The target is a DNA-binding protein from Minwuia: MRYLDRREAAEHLAKRGVRYSWRTLQKMATTGGGPLYRLCGGRALYLPNDLDDWLDQRMSAPRRSTSEVTDGN

The starting antibody Fv, with its heavy chain (HC) and light chain (LC) each numbered sequentially: VH: QVQLLQGGAGLLKPSETLSLTCAVYGGSSSIPLWSWIRQPPGKGLEWIGEIDDEGKTNYNPSLESRISISVDTSKNQVFLRVRFVTAADTAVYFCSGNFIDDEEGREITIWGQGTMVTVSS VL: DIVMTQSPLSLPVTPGEPASISCRSSQSLLDEIGFNLLVWYLQKPGQAPHLLIYLASNRASGVPGRFSGSGSGTDFTLKISRVEVEDVGVYYCMQVLEDPDTFGQGTKLEIK

Modelled complex:
Amino acid sequence: MRYLDRREAAEHLAKRGVRYSWRTLQKMATTGGGPLYRLCGGRALYLPNDLDDWLDQRMSAPRRSTSEVTDGN
Amino acid sequence: QVQLLQGGAGLLKPSETLSLTCAVYGGSSSIPLWSWIRQPPGKGLEWIGEIDDEGKTNYNPSLESRISISVDTSKNQVFLRVRFVTAADTAVYFCSGNFIDDEEGREITIWGQGTMVTVSS
Amino acid sequence: DIVMTQSPLSLPVTPGEPASISCRSSQSLLDEIGFNLLVWYLQKPGQAPHLLIYLASNRASGVPGRFSGSGSGTDFTLKISRVEVEDVGVYYCMQVLEDPDTFGQGTKLEIK
Repeated sequence: MRYLDRREAAEHLAKRGVRYSWRTLQKMATTGGGPLYRLCGGRALYLPNDLDDWLDQRMSAPRRSTSEVTDGN
Repeated sequence: QVQLLQGGAGLLKPSETLSLTCAVYGGSSSIPLWSWIRQPPGKGLEWIGEIDDEGKTNYNPSLESRISISVDTSKNQVFLRVRFVTAADTAVYFCSGNFIDDEEGREITIWGQGTMVTVSS
Repeated sequence: DIVMTQSPLSLPVTPGEPASISCRSSQSLLDEIGFNLLVWYLQKPGQAPHLLIYLASNRASGVPGRFSGSGSGTDFTLKISRVEVEDVGVYYCMQVLEDPDTFGQGTKLEIK
């Protein structure tokens, strides 16, 4: 498991199509609403899985059309 | 208990250089980004510029030719210089930085108390 | 730079009555995943600004429930359901979508 610094976390999100600057991530860390981060020696560090989980919580379930309803799980 | 304390002279004549300091007290966290913001009397906040922990600066384009921001990481201090001041530079000047809040284990934004700068003839 | 425009610039209010402050941005603050990257600050007299609302509608920790934010894209609103005397000060919206962060002109809320 490898931790990412804030700039590397921004690059990770960009690969997933979300182009935040590292400064935007810093603002979200101080205001709220951003991905989970951990503190180590005064540095904010991110896990790739936590970034992906954060994005997935914002994504709707996959669908072929807007009228499609997916049963349960 | 972490505070940003500002220093520097508050009364200037036109064409002089404004020099302000901002220092951390009550903590030892590194500051990944420092900012300077000003507020002219009766007007809104204006971002002046920023400096990161690697010394890279980003300035408000309208002020860029007159602004210099520097950092002394060994002393946890940031500095602002504004050259060739005019009456339009009269404002309260704030520094801002992000700190680790040890009690909550998260990053928070702290502002200095503000320094009133008056430019007169 | 993204220009932020607030109205009104002065807002005298009787305690116990509601207040509403508008903020408009020169371009959409809506990002790729549906967040509006707008915050609201309150600067009380003699103090530095304090965070009230983030992501347009989320109250910051310790902010009373009488404060609410709404809006999307380019039009945003801060509401105070019942103004209290301690709510006096200058309210700012600020965008955090693009560097540099930019502020509205401020709305001075005062007791009439």

Every structure and binding outcome here is computed rather than measured.

True or false: LC Asp31Tyr would boost affinity for the target. False; predicted affinity falls sharply. In CDR-L1, Asp31 hydrogen-bonds to the target's Tyr20 and rests against it. Tyrosine replaces that small, charged acceptor with a bulky ring, which may not fit, though the mutant cannot be placed reliably enough to tell. The starting design remains the incumbent, the best so far.

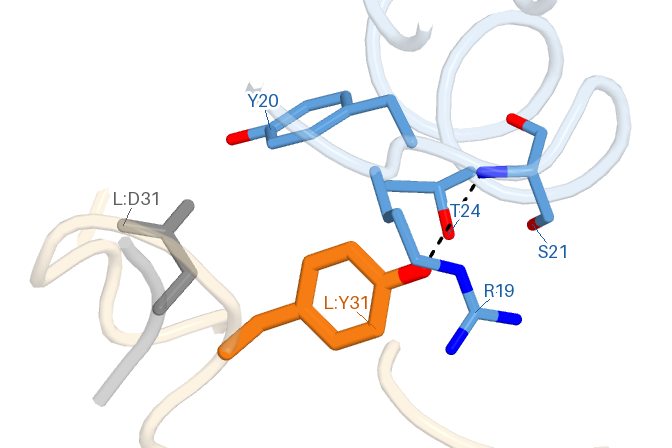
LC Asp31Tyr beside target Arg19, Tyr20, Ser21 and Thr24, with the old side chain gray, the new one orange and target residues blue. Here and below, any dashes link polar atoms that lie close in one sampled model; the text goes by what most predictions agree on, which may be fewer bonds.

Should the combination of HC Asp52Glu, LC Tyr54His and LC Leu55Ile be avoided? Yes, predicted binding drops. HC Asp52 forms a salt bridge with target Arg7, while LC Tyr54 and Leu55 cover the target's Thr31 to Gly33. A longer acid, a smaller ring or a shifted branch could each disturb the fit, but the new pose is too uncertain to single one out.

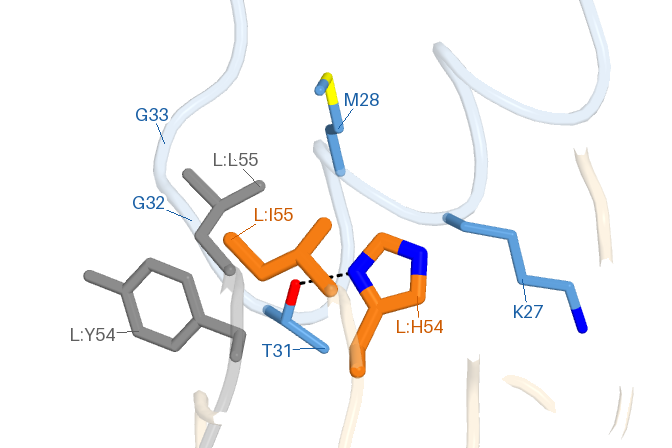
LC Tyr54His and Leu55Ile near target Lys27, Met28, Thr31, Gly32 and Gly33.

Does LC Gly34Glu help the binder stick? No, predicted binding stays roughly where it was. The CDR-L1 glycine has no steady partner, whereas glutamate reaches target Arg63 for a salt bridge. Elsewhere, HC Glu54 pairs with target Arg7, but HC Lys56 approaches the like-charged target Arg23 and LC Ile33 loses target Leu55. These shifts may cancel, and the incumbent stays.

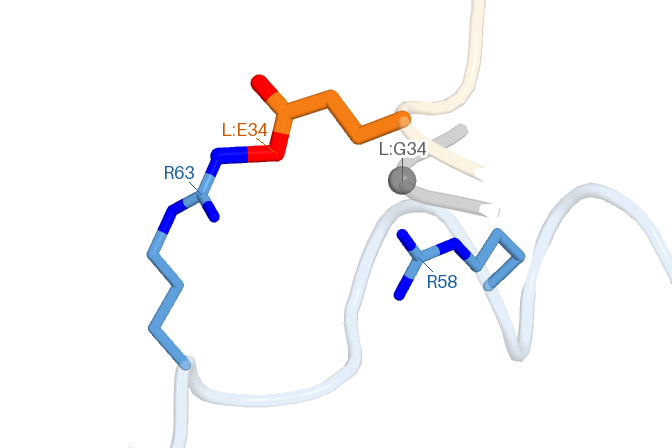
LC Gly34Glu with target Arg58 and Arg63, the old binder superimposed on the new pose.

Do HC Glu54Asn, HC Arg106Ser and LC Leu97Pro improve complementarity? No, modelled binding is essentially unchanged. All three positions are peripheral: the new asparagine grazes target Arg7, HC 106 still brushes target Tyr37 and Leu39, and LC 97 still brushes target Thr24. Hydrogen bonds from HC Thr109 to target Thr30 and LC Val96 to target Thr24 disappear at little apparent cost. The mutations are not kept.

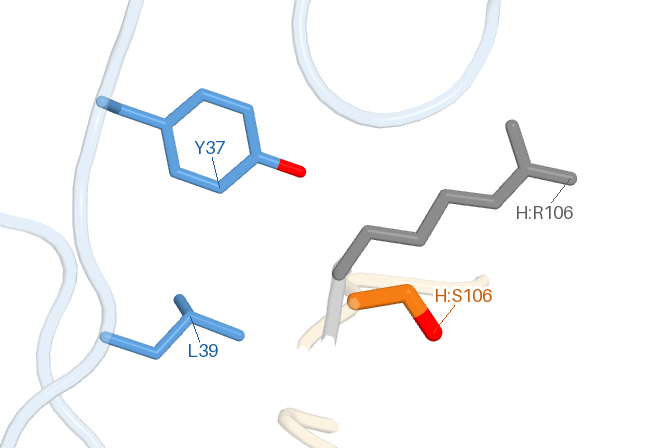
HC Arg106Ser beside target Tyr37 and Leu39.

Do HC Ile108Val, LC Asp31Glu and LC Asp99Ser make this a better binder? No, a worse one by prediction, with no dependable pose. HC Ile108 only skims target Thr30, so the aspartates are likelier suspects. Serine cannot reproduce LC Asp99's salt bridge to target Arg23, and glutamate may be too long for Asp31's hydrogen bond to target Tyr20. The set is discarded.

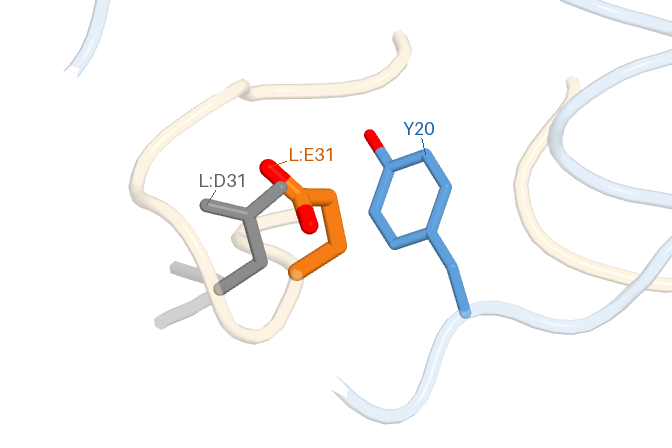
LC Asp31Glu beside target Tyr20.

True or false: HC Asn98Asp would raise affinity. True, predicted affinity goes up. Both side chains at this CDR-H3 position hydrogen-bond to Gln26 and sit against Thr30 on a target helix, and HC Glu107 actually loses its packing with target Tyr37. The contacts therefore don't explain the gain. Charge plausibly does, since aspartate keeps the shape while adding an acid near target Lys27. This becomes the incumbent.

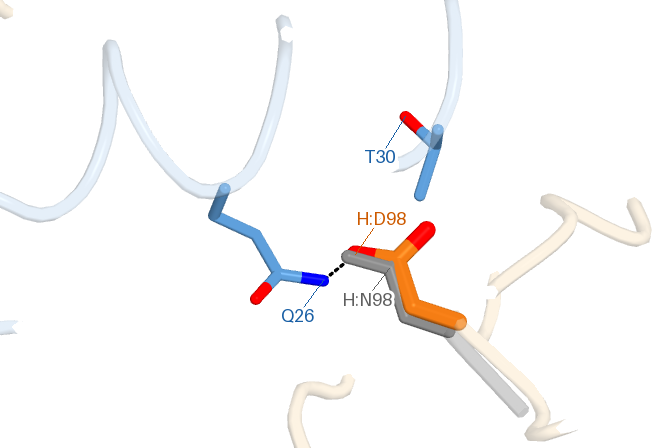
HC Asn98Asp with target Gln26 and Thr30.

Is it best to avoid HC Asp53Glu, HC Arg106Ser and LC Asp101Glu together? Yes, computed binding weakens. HC 53 has no steady contact either way, and HC 106 gives up only a glancing touch on target Tyr37. LC Asp101, which pairs with target Arg23 in the current incumbent, pairs with target Lys27 as glutamate. The extra length may suit this spot less well, though that mutation is not tested alone.

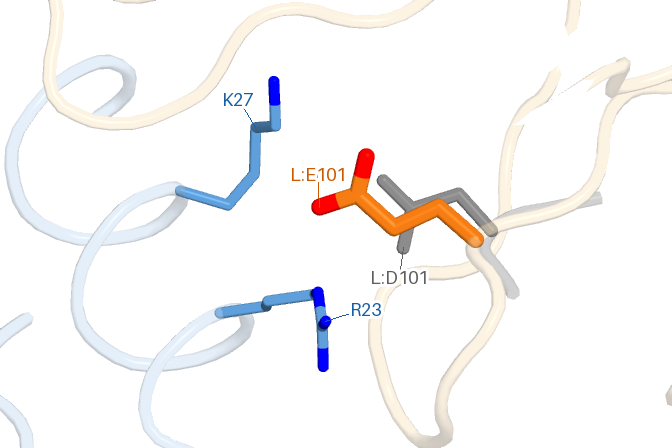
LC Asp101Glu with target Arg23 and Lys27.

Would HC Leu33Ile, HC Asp98Asn and LC Tyr54Trp tighten the binder's grip? No, they are predicted to loosen it. Isoleucine keeps leucine's contacts with target Trp22 and Gln26. Tryptophan keeps target Thr31 and Gly32, adding Gly33 and a hydrogen bond to the Thr31 backbone. But Asn98 reverses the earlier gain and here loses target Thr30, making it the likeliest cause. The incumbent keeps Asp98.

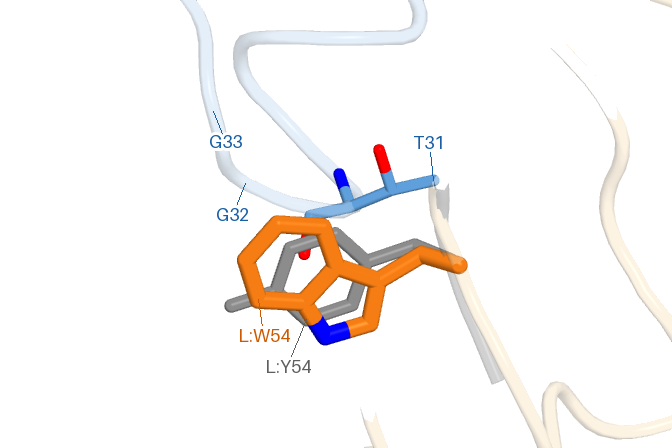
LC Tyr54Trp over target Thr31, Gly32 and Gly33.

Does HC Glu54Arg improve the match between the surfaces? No, predicted binding is about the same. This CDR-H2 glutamate has no stable contact in the incumbent. Arginine lies against target Arg7, bringing positive charges together, so added packing may offset repulsion. It is not adopted.

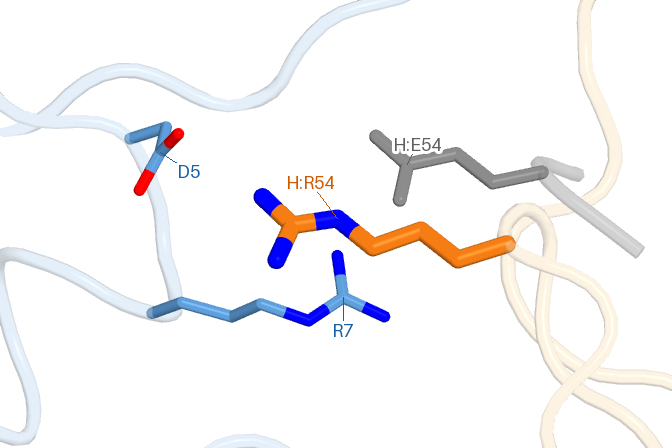
HC Glu54Arg near target Asp5 and Arg7, the old binder superimposed on the new pose.

Is the binder better with HC Phe99Leu, LC Val96Ile and LC Pro100Gly? Yes, the predictions rate it far better. Neither HC 99 nor LC 100 holds a steady target contact before or after. Isoleucine at LC 96 preserves valine's backbone hydrogen bond to target Thr24 and its packing on target Lys27.

The new contacts appear elsewhere: HC Asp98 forms a salt bridge with target Lys27, LC Glu32 hydrogen-bonds to the target's Arg19 backbone, and the LC Leu97 backbone bonds to target Thr24. A smaller side chain in CDR-H3 and a flexible glycine in CDR-L3 may let these loops settle better, though no mutation can take individual credit. All three enter the incumbent.

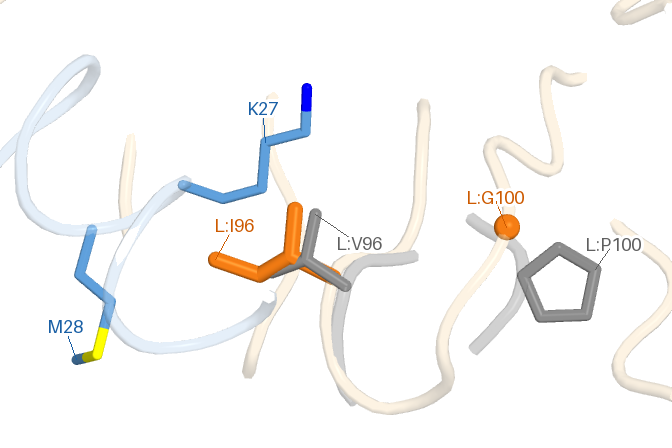
LC Val96Ile and Pro100Gly near target Lys27 and Met28.

True or false: HC Glu54Arg would boost affinity in this new background. False; predicted affinity stays level. Glu54 now packs against target Arg7 and forms a salt bridge with it. Arginine keeps the packing but turns attraction into repulsion. That this costs so little suggests an exposed edge where charge counts weakly. Glutamate stays.

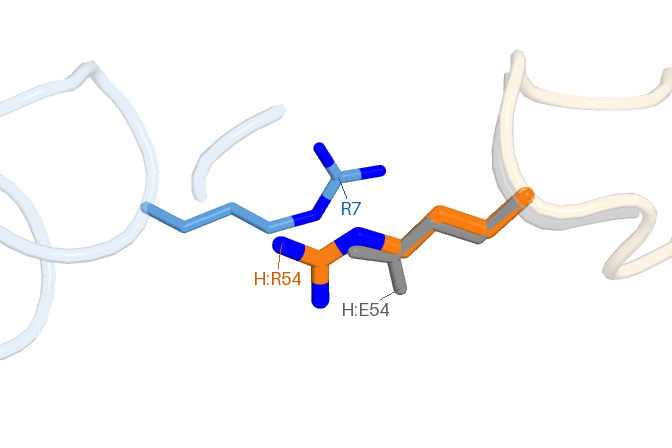
HC Glu54Arg beside target Arg7.

Should HC Leu33Ala, HC Asp102Tyr and HC Arg106Glu be avoided? No, they boost predicted binding. In CDR-H1, alanine gives up target Trp22 but still touches target Arg23. Tyr102 lies on the target's Gly41 and Gly42, where aspartate had no lasting contact; glycines leave backbone exposed for a flat ring to cover. Glu106 only grazes target Leu39, as arginine did, but its charge may better suit this basic surface.

HC Ser30 also gains a hydrogen bond to the target's Gly42 backbone, HC Glu107 packs on target Thr30, and the LC Gly34 backbone bonds to target Arg58, while LC Glu32 loses its bond to target Arg19. The trio shares the credit and is carried forward.

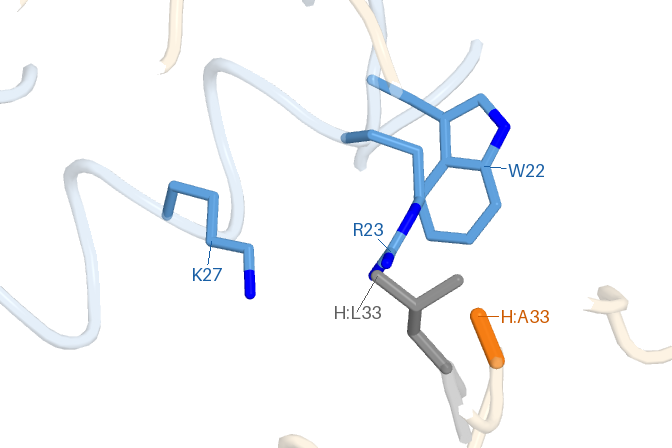
HC Leu33Ala with target Trp22, Arg23 and Lys27.

Do HC Pro32Ile, HC Ile100Pro and LC Tyr54Trp help the binder hold on? No, predicted binding is much worse. Pro32 rests on target Trp22, whereas isoleucine only skims it and nearby residues. Ile100 spans target Leu39, Gly42, Arg43 and Ala44, and the shorter proline loses the last two. Tryptophan covers the same residues as tyrosine.

HC Ser30 also leaves target Gly42, and HC Glu107 loses target Thr30 while gaining a backbone bond to target Tyr37. Moving prolines probably reshapes both heavy-chain loops, spoiling their packing. The incumbent stands.

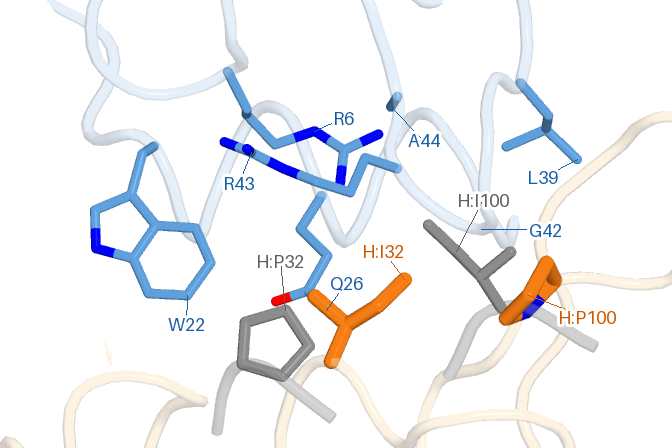
HC Ile100Pro and Pro32Ile among target Arg6, Trp22, Gln26, Leu39, Gly42, Arg43 and Ala44.

Is complementarity improved by HC Glu50Met, HC Tyr102His and LC Gly34Lys? No, modelled binding holds steady. Methionine replaces Glu50's salt bridge to target Arg23 with packing, and LC Asp101 picks up a bridge to that arginine, perhaps compensating. Histidine covers target Gly41 and Gly42 as tyrosine did, and lysine retains the backbone bond to target Arg58. None is kept.

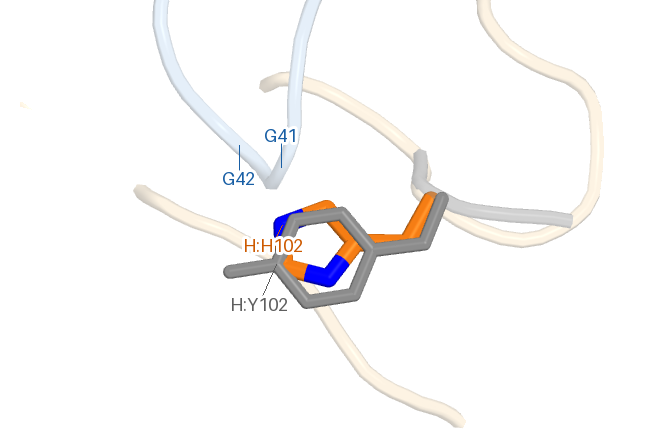
HC Tyr102His over target Gly41 and Gly42.

Do HC Ser30Phe, LC Gly34Ser and LC Val39Ile make a better binder? No, it is predicted to be much the same. Phenylalanine loses serine's hydrogen bond and only brushes target Gly42. LC Ser34 keeps the backbone bond to target Arg58, and LC Ile39 touches target Thr31 as valine did. LC Ile33 gains target Val18, possibly helping offset the losses, which include HC Glu107's hydrogen bond to target Tyr37. The incumbent remains.

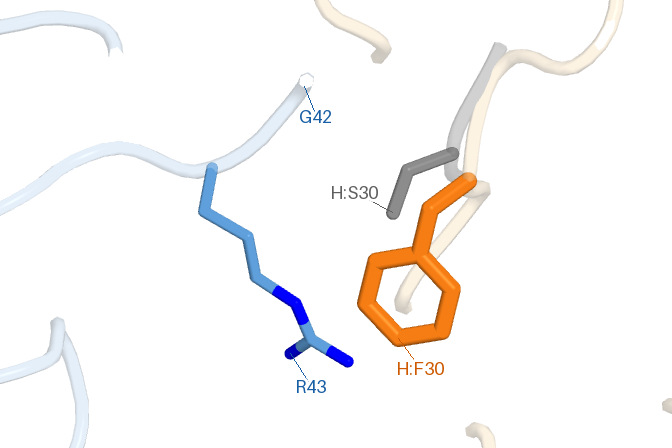
HC Ser30Phe near target Gly42 and Arg43.

The best design overall carries HC Leu33Ala, Asn98Asp, Phe99Leu, Asp102Tyr and Arg106Glu, plus LC Val96Ile and Pro100Gly. It has a confidently modelled interface and is predicted to bind far better than the start.

Its sequence is: VH: QVQLLQGGAGLLKPSETLSLTCAVYGGSSSIPAWSWIRQPPGKGLEWIGEIDDEGKTNYNPSLESRISISVDTSKNQVFLRVRFVTAADTAVYFCSGDLIDYEEGEEITIWGQGTMVTVSS VL: DIVMTQSPLSLPVTPGEPASISCRSSQSLLDEIGFNLLVWYLQKPGQAPHLLIYLASNRASGVPGRFSGSGSGTDFTLKISRVEVEDVGVYYCMQILEDGDTFGQGTKLEIK

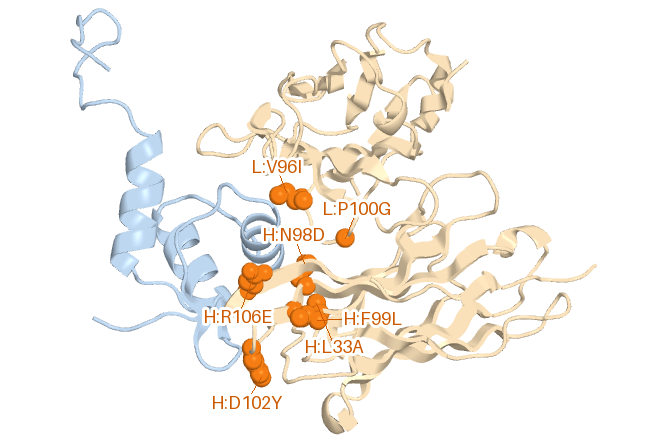
The final complex, with the target pale blue, the binder pale orange and side chains that differ from the start as orange spheres.

So what does this target want? The predictions favor acids facing its basic residues: HC Asp98 and LC Asp101 at target Lys27, HC Glu107 at Arg6, HC Asp52 and Asp53 at Arg7, and HC Glu50 and LC Asp99 around Arg23. Asp98 has the most direct support, along with LC Asp31 at target Tyr20.

They also favor close packing. HC Ile100 covers the target's strands around Leu39 and Ala44, a ring at HC 102 covers Gly41 and Gly42, and HC Pro32 meets Trp22, with alanine sufficient at HC 33. LC Ile33 and Phe35 supply hydrophobic bulk against target Trp54, while LC Tyr54 and Leu55 cover Thr31 to Gly33. HC Leu99, LC Ile96 and LC Gly100 are best kept together.

The models argue against tyrosine at LC 31 and, less directly, against lengthening the contacting aspartates, putting tryptophan at LC 54, or changing HC Pro32 and Ile100 together. HC 54 and LC 34 tolerate varied side chains, but an extra salt bridge at such edges need not improve predicted binding.